Refining a minibinder against a bacterial BON domain-containing protein

An arginine stood out from a helix on the target, a bacterial BON domain-containing protein, offering a positive tip for ion pairing and a long, partly nonpolar stem for packing. Other arginines, a valine and a serine shared its helix, which led into a loop bearing acidic residues. The binder was an 87-residue minibinder.

Target sequence: MLREDFFIQSNVRRILVRSHIDYSELTFGTVRGVVYLQGRLKILGAYSHGASIEDEELGARTLRSLELKIRGIPGVVDIKFQLVNWKKEKGQWTPTEKKE

Starting binder sequence: SRKEILEVFAKIEALKDELDRDTDEDFDIAVQIYNLSKAGDSPENRKEIKKLMKKFRKAGKKIKKKEKKLAKLNAELEALEAELAAQ

Co-folded model of the target and the binder:
């Protein structure tokens, strides 16, 4: 890992900690300025019962904010989202897991 | 119960506050290593980078230990939420 990638990787971790997410099932890495986010990005919230629409909207806002913050890190060339529970279509984040 | 969910969520929030401080310290070390790496190759810089890398590894271990705790709390929260939804 390049020394610049250490800087980017540490900053990505800091951003994830400050975000309203559970990143325990998320793998994040930096290779030559490209940030990879792989796995499950869960919204950190205690009230999923009766609040599913608000959870989706909060999740979409959180993902958009996360994307903007990571792109703002000096040296970041691109972000590759490889999430199993979210997808981005026409600039909109939507969950992929609706029946569980 | 809703009370148990709120209690676990409060523990999660407290642990994330700890991680926020720890990741700030980790990032500060990473910045120092980066700056020294850009300042040029010298015996003094190599020695200082070696010291900082040791501190960086210790900071990383501290963070990973807390992340393991956080993962357990998140799993507990998920289980409690699933239990409530089944009622």
């Amino acid at each position: 890992m390049l020394r610049e990638d250490f800087f980017i990787q540490s900053n990505v971790r800091r951003i994830l900690v400050r975000s309203h997410i559970d990143y325990s099932e998320l793998t994040f890495g930096t290779v030559r300025g490209v940030v990879y986010l792989q796995g499950r990005l869960k919204i950190l919230g205690a009230y999923s019962h009766g609040a599913s629409i608000e959870d989706e909207e909060l999740g979409a806002r959180t993902l958009r904010s996360l994307e903007l913050k990571i792109r703002g890190i000096p040296g970041v060339v691109d972000i590759k989202f490889q999430l199993v529970n979210w997808k981005k279509e026409k600039g909109q984040w939507t969950p992929t897991e609706k029946k569980e | 119960s809703r009370k148990e969910i709120l209690e676990v969520f409060a523990k999660i929030e407290a642990l994330k506050d700890e991680l926020d401080r720890d990741t700030d310290e980790d990032f500060d070390i990473a910045v120092q290593i980066y700056n020294l790496s850009k300042a040029g190759d010298s015996p003094e810089n190599r020695k200082e980078i070696k010291k900082l890398m040791k501190k960086f590894r210790k900071a990383g271990k501290k963070i990973k230990k807390k992340e393991k705790k956080l993962a357990k709390l998140n799993a507990e929260l998920e289980a409690l939420e699933a239990e409530l939804a089944a009622q």

All structures and outcomes described here were computed, and none was confirmed by experiment.

That arginine was the target's Arg13. In the starting model it formed a salt bridge with Glu67 on the binder's second helix. From the binder's first helix, Asp20 and Asp24 met the target's other arginines nearby, while Lys16 hydrogen-bonded to the target's backbone where helix turned to loop. Each round below changed one binder residue in the best design so far.

The opening round tried Thr23Ala, which was predicted to perform worse against the target than the starting design. Thr23, on the first helix, had rested against the target's Arg13 and Arg14. With alanine there, the binder could not be placed reliably. The smaller side chain may have left that space underfilled, and threonine stayed.

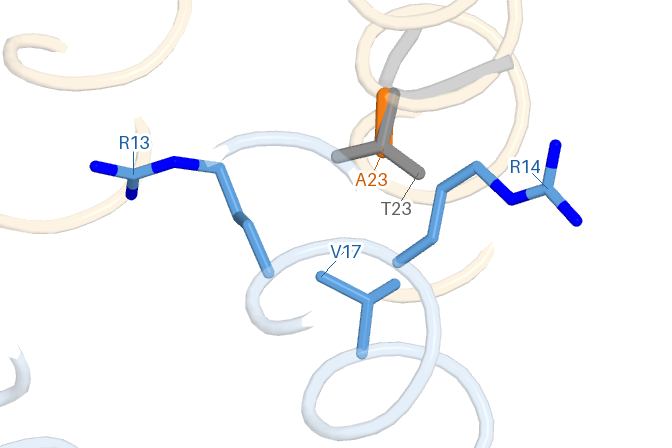
Thr23Ala near the target's Arg13, Arg14 and Val17, with the old side chain in gray, the new one in orange and target residues in blue. Only one of the repeated predictions is pictured each time, with dashes for its possible hydrogen bonds; only those that persist from model to model count as bonds in the text.

With Phe27Val, one turn along, the starting design was outperformed in the prediction. Phenylalanine had touched the target's Phe7, Ser10, Asn11 and Arg14. Valine gave up Phe7 but kept the rest, and the binder's Asp20 now lay against the target's Arg18. A compact side chain probably let the helices settle together more comfortably. Val27 was carried forward.

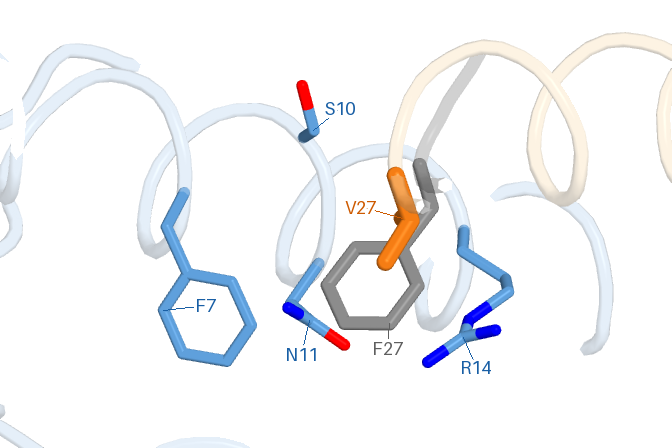
Phe27Val with the target's Phe7, Ser10, Asn11 and Arg14.

For Thr23Glu, the predicted outcome was a large loss of affinity. A negative charge might seem a natural partner for the target's Arg13 and Arg14, yet threonine's packing there gave way to an uncertain binding position. Glutamate may have been too long for the space, or costly to bury. It was discarded.

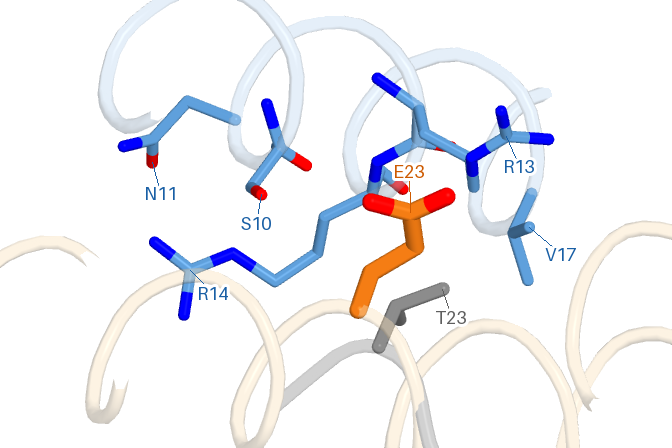
Thr23Glu laid onto the earlier design's pose, with the target's Ser10, Asn11, Arg13, Arg14 and Val17.

As for Phe56Gln, on the second helix, the variant was modelled to bind more tightly. Phenylalanine had leaned on the target's Phe6, whereas glutamine hydrogen-bonded to Ser10. Packing was lost elsewhere, between the binder's Met53 and Phe6, Tyr34 and Glu4, and Asp20 and Arg18. A well-placed polar partner for the serine apparently outweighed those losses, and Gln56 joined Val27 in the best design so far.

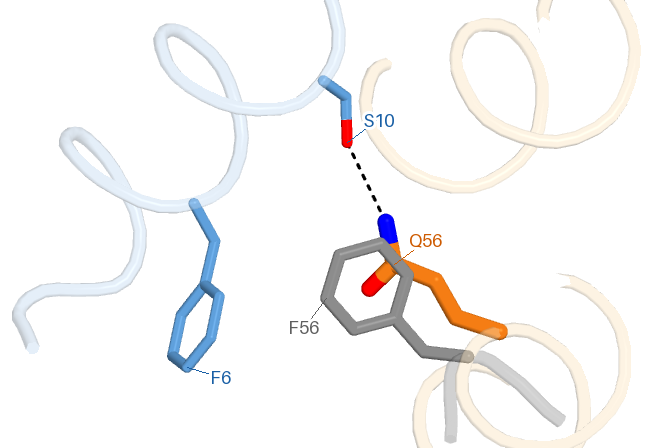
Phe56Gln with the target's Phe6 and Ser10.

Put simply, Asn74His was expected to leave the binder sticking about as tightly as before. Asn74, far along the second helix, had touched and hydrogen-bonded to Asp22 in the target's loop. Histidine lost the bond but stayed against Asp22 and reached Leu44. Elsewhere, the binder's Tyr34 regained the target's Glu4, while Lys16 lost its bond to the Val17 backbone. The exchanges seemed to cancel, and asparagine remained.

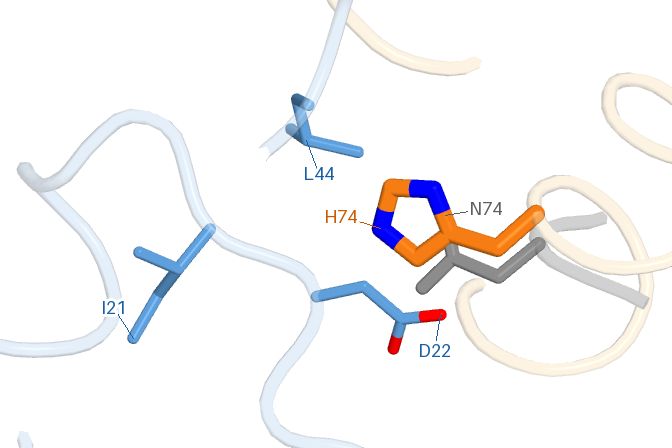
Asn74His with the target's Ile21, Asp22 and Leu44.

Glu67Tyr, compared with the best design so far, produced much looser predicted binding. Glutamate had paired with the target's Arg13 while also touching and hydrogen-bonding to Tyr23. The tyrosine variant found no dependable position on the target. A bulky, neutral ring could not supply the salt bridge and may have crowded the site as well, so Glu67 was retained.

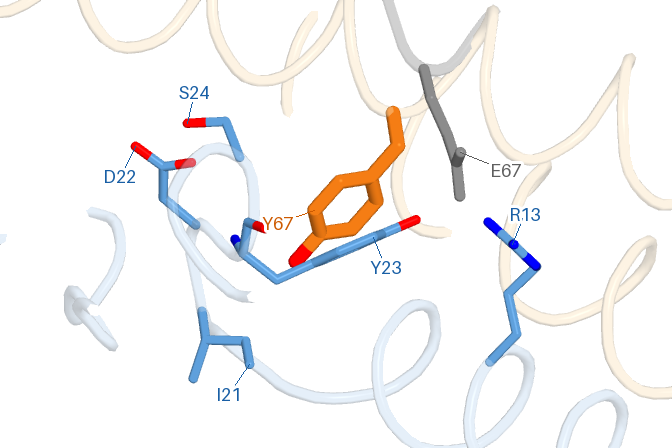
Glu67Tyr laid onto the earlier design's pose, with the target's Arg13, Ile21, Asp22, Tyr23 and Ser24.

Against the target, the Asn74Asp variant performed far worse in the prediction. The side chain hardly changed shape, but an amide that had donated a hydrogen bond to the target's Asp22 became a negative charge facing another. Repulsion was a likely reason that the modelled complex became uncertain. The mutation was dropped.

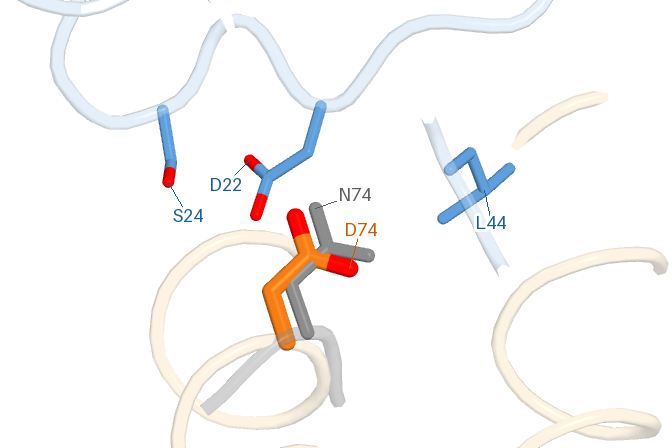
Asn74Asp with the target's Asp22, Ser24 and Leu44.

Had Thr23Tyr gone ahead, it would have replaced the best design so far with a much weaker predicted binder. Threonine's fit against the target's Arg13 and Arg14 again gave way to an unreliable model. Since smaller, charged and aromatic replacements had all fared worse, the position appeared to need something close to threonine's size and shape.

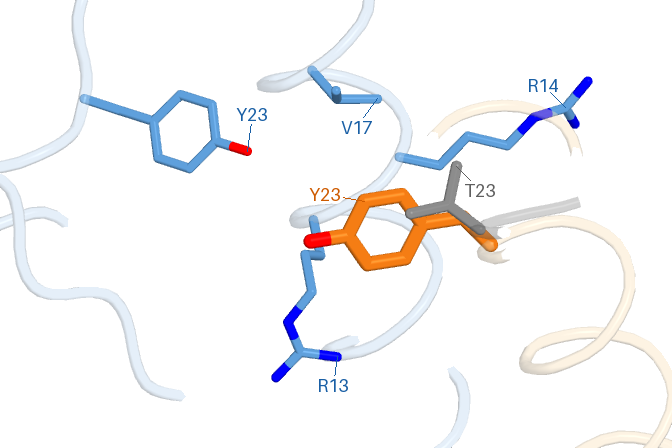
Thr23Tyr with the target's Arg13, Arg14, Val17 and Tyr23.

Asn74Lys returned a large predicted loss of affinity. Lysine did form a salt bridge with the target's Asp22 in place of asparagine's hydrogen bond, but the binder shifted. Its Lys16 lost backbone bonds to the target's Val17 and Ser19, and its Leu19 came away from Val17. The new ion pair seems to have cost more elsewhere than it supplied, and it was not kept.

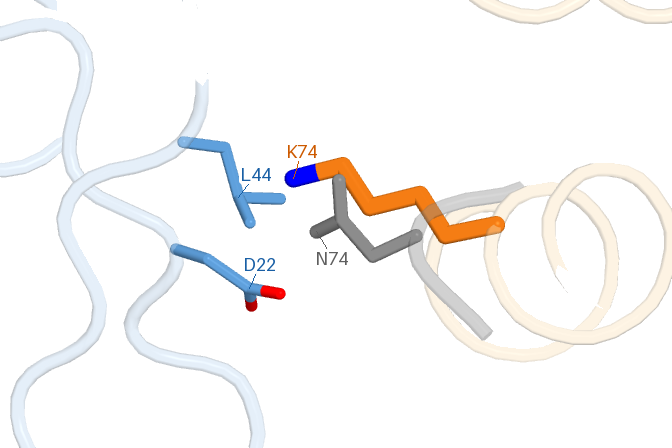
Asn74Lys with the target's Asp22 and Leu44.

Turning to Tyr34Arg, on the first helix, the binder was predicted to hold the target more tightly. Tyrosine had only grazed the target's Glu4. Arginine formed a salt bridge with it and lay against both Glu4 and Phe7. Its charged tip and long stem plausibly suited an acid next to an aromatic ring, and Arg34 was added to the best design so far.

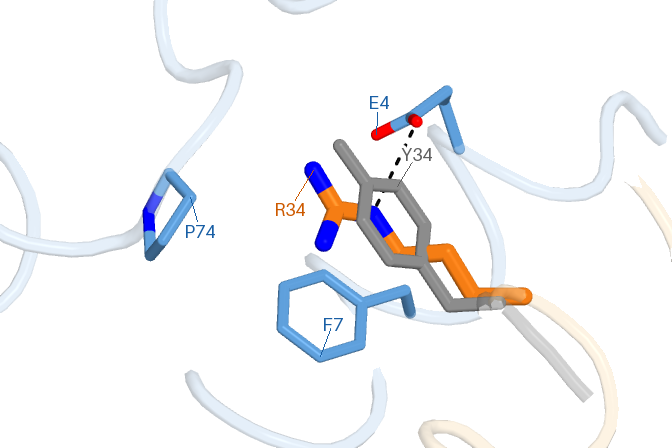
Tyr34Arg with the target's Glu4, Phe7 and Pro74.

In plain terms, Leu19Phe made the binder stick far less tightly in the prediction. Leu19, on the first helix, had made a nonpolar contact with the target's Val17. Phenylalanine was also hydrophobic, but the variant could not be docked with any certainty, suggesting that the broad, rigid ring did not fit. Leucine stayed.

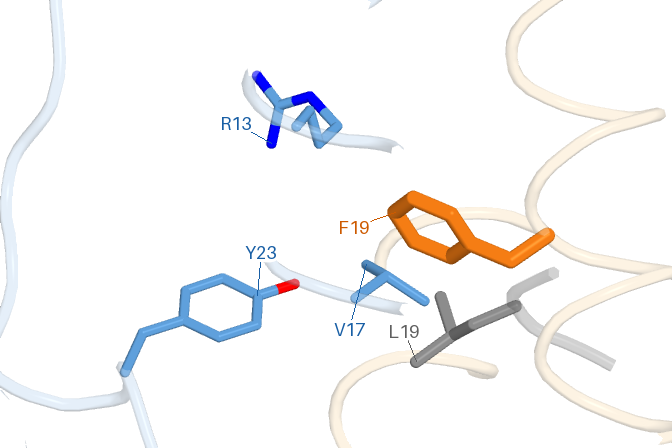
Leu19Phe with the target's Arg13, Val17 and Tyr23.

Asn74Ile, set beside the best design so far, gave roughly equivalent predicted binding. In the current model asparagine simply touched the target's Asp22. Isoleucine did so too and reached Leu44, though the binder's Glu78 now sat near the like charge of Asp22. Position 74 thus seemed to tolerate varied, largely neutral side chains better than either charge. Asparagine was kept.

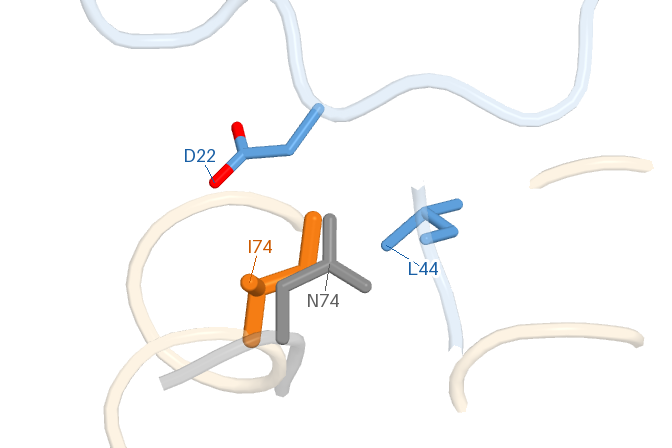
Asn74Ile with the target's Asp22 and Leu44.

The Gln56Leu variant was computed to perform worse against the target. Leucine gave up the hydrogen bond to the target's Ser10 and settled on Phe6, as did the binder's Met53. This largely recreated the arrangement seen with phenylalanine, supporting the inference that bonding to Ser10 was worth more here than nonpolar contact with Phe6. Gln56 remained.

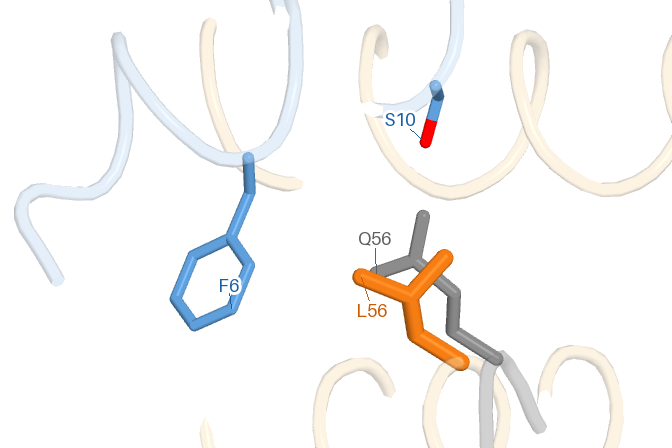
Gln56Leu with the target's Phe6 and Ser10.

With Asp24Glu, the best design so far was approximately matched in predicted binding. Aspartate, on the first helix, had bridged the target's Arg14 and Arg18. The longer glutamate lay along Arg14 and paired only with it, while the binder's Asp20 picked up a salt bridge to Arg14. The charges apparently rearranged without net benefit, so Asp24 stayed.

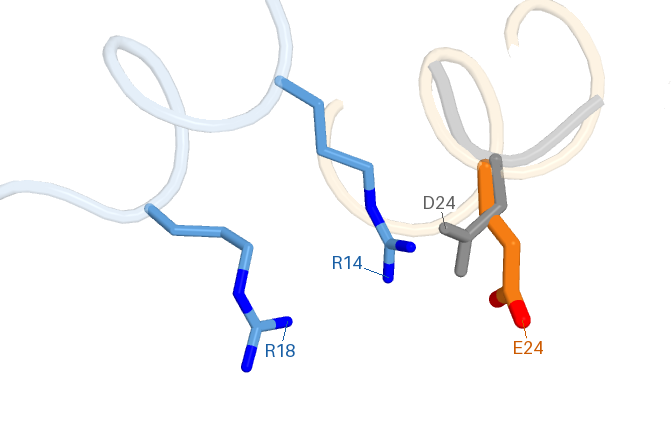
Asp24Glu with the target's Arg14 and Arg18.

For Leu70Phe, the prediction was a gain of affinity. Leucine, on the second helix, had made no consistent contact with the target, but phenylalanine reached the loop residues Asp22, Tyr23 and Ser24. Elsewhere, the binder's Phe9 met the target's Gly45, Ile12 met Leu44, and Lys16 bonded to the Ile21 backbone, while Ile63 left Arg13. The ring probably filled a gap and helped seat this end of the binder. Phe70 was carried forward.

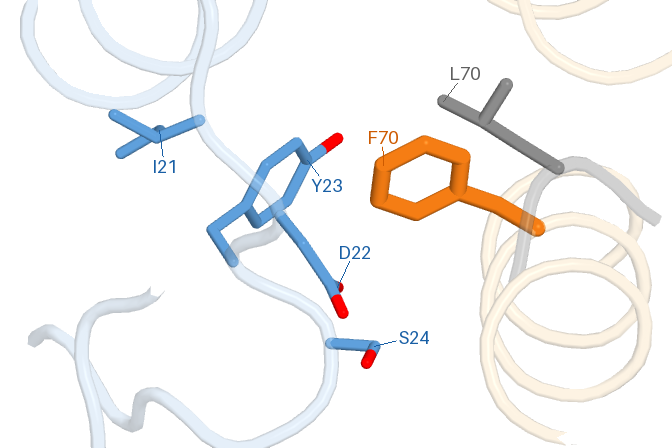
Leu70Phe with the target's Ile21, Asp22, Tyr23 and Ser24.

In the case of Leu19Gln, the binder was modelled to hold the target much more loosely. Glutamine still touched the target's Val17, and the binder's Val31, Ile33 and Ile63 gained contacts with Phe7, Arg3 and Arg13, respectively. However, Lys16 lost its bond to the Ile21 backbone and Phe70 lost Ser24. These changes did not clearly explain so large a drop, though a polar amide is a poor partner for valine. It was rejected.

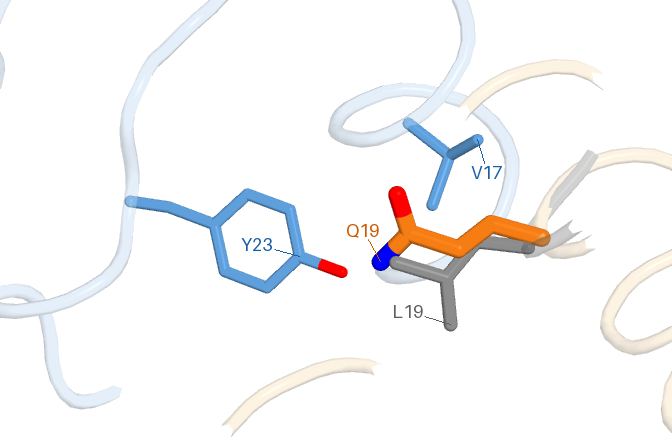
Leu19Gln with the target's Val17 and Tyr23.

Leu19Phe, tried again with Phe70 now present, was expected to make the binder stick far less tightly. As before, leucine's contact with the target's Val17 was replaced by an uncertain complex. Together with the glutamine result, this suggested that position 19 needed both leucine's shape and its nonpolar character, and Leu19 was retained.

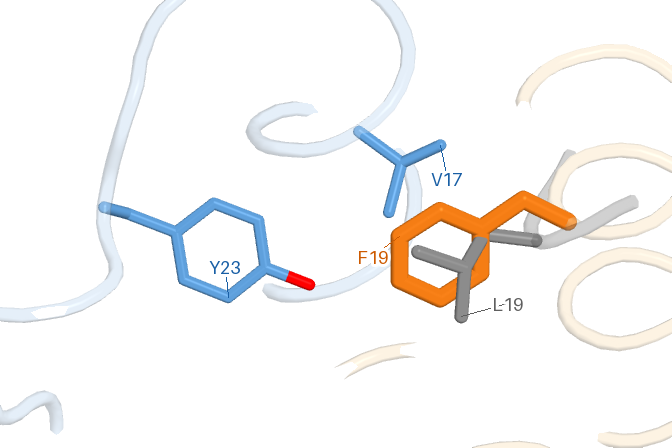
Leu19Phe with the target's Val17 and Tyr23.

The best design overall carried Phe27Val/Tyr34Arg/Phe56Gln/Leu70Phe. It was predicted to bind far better than the starting design, and its interface was modelled with confidence.

Final binder sequence: SRKEILEVFAKIEALKDELDRDTDEDVDIAVQIRNLSKAGDSPENRKEIKKLMKKQRKAGKKIKKKEKKFAKLNAELEALEAELAAQ

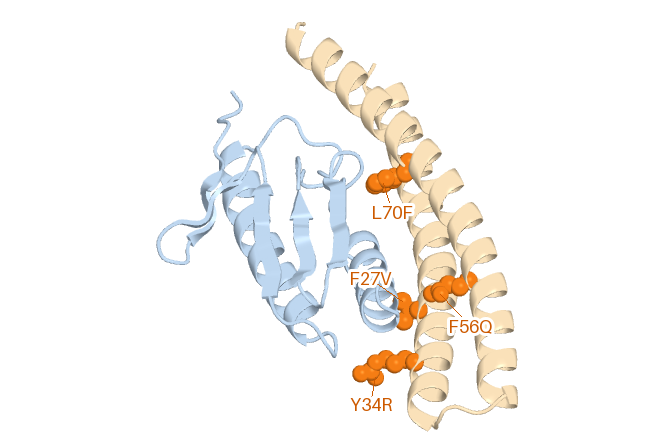
The whole final complex, with the target in pale blue, the binder in pale orange and the side chains that differ from the start as orange spheres.

Along the target's helix, the predictions favored a close fit of modestly sized binder side chains: leucine at 19 against Val17, threonine at 23 against Arg13 and Arg14, and valine at 27 against Ser10, Asn11 and Arg14. Around these they favored matched polar partners, with glutamate at 67 for Arg13 and Tyr23, either acid at 24 for Arg14, glutamine at 56 for Ser10, and arginine at 34 for Glu4 and Phe7. At the target's loop they favored an aromatic ring at 70 and a largely neutral residue at 74. The binder's Lys16 and Asp20 also held the target's backbone and Arg18 in the final model, though neither was varied.

The predictions argued against aromatic bulk at binder positions 19, 23, 27 and 67, a polar amide at 19, alanine or glutamate at 23, nonpolar residues at 56, and either charge at 74. Even on this highly charged surface, an opposite charge appeared to help only where it could reach its partner without disturbing the surrounding fit.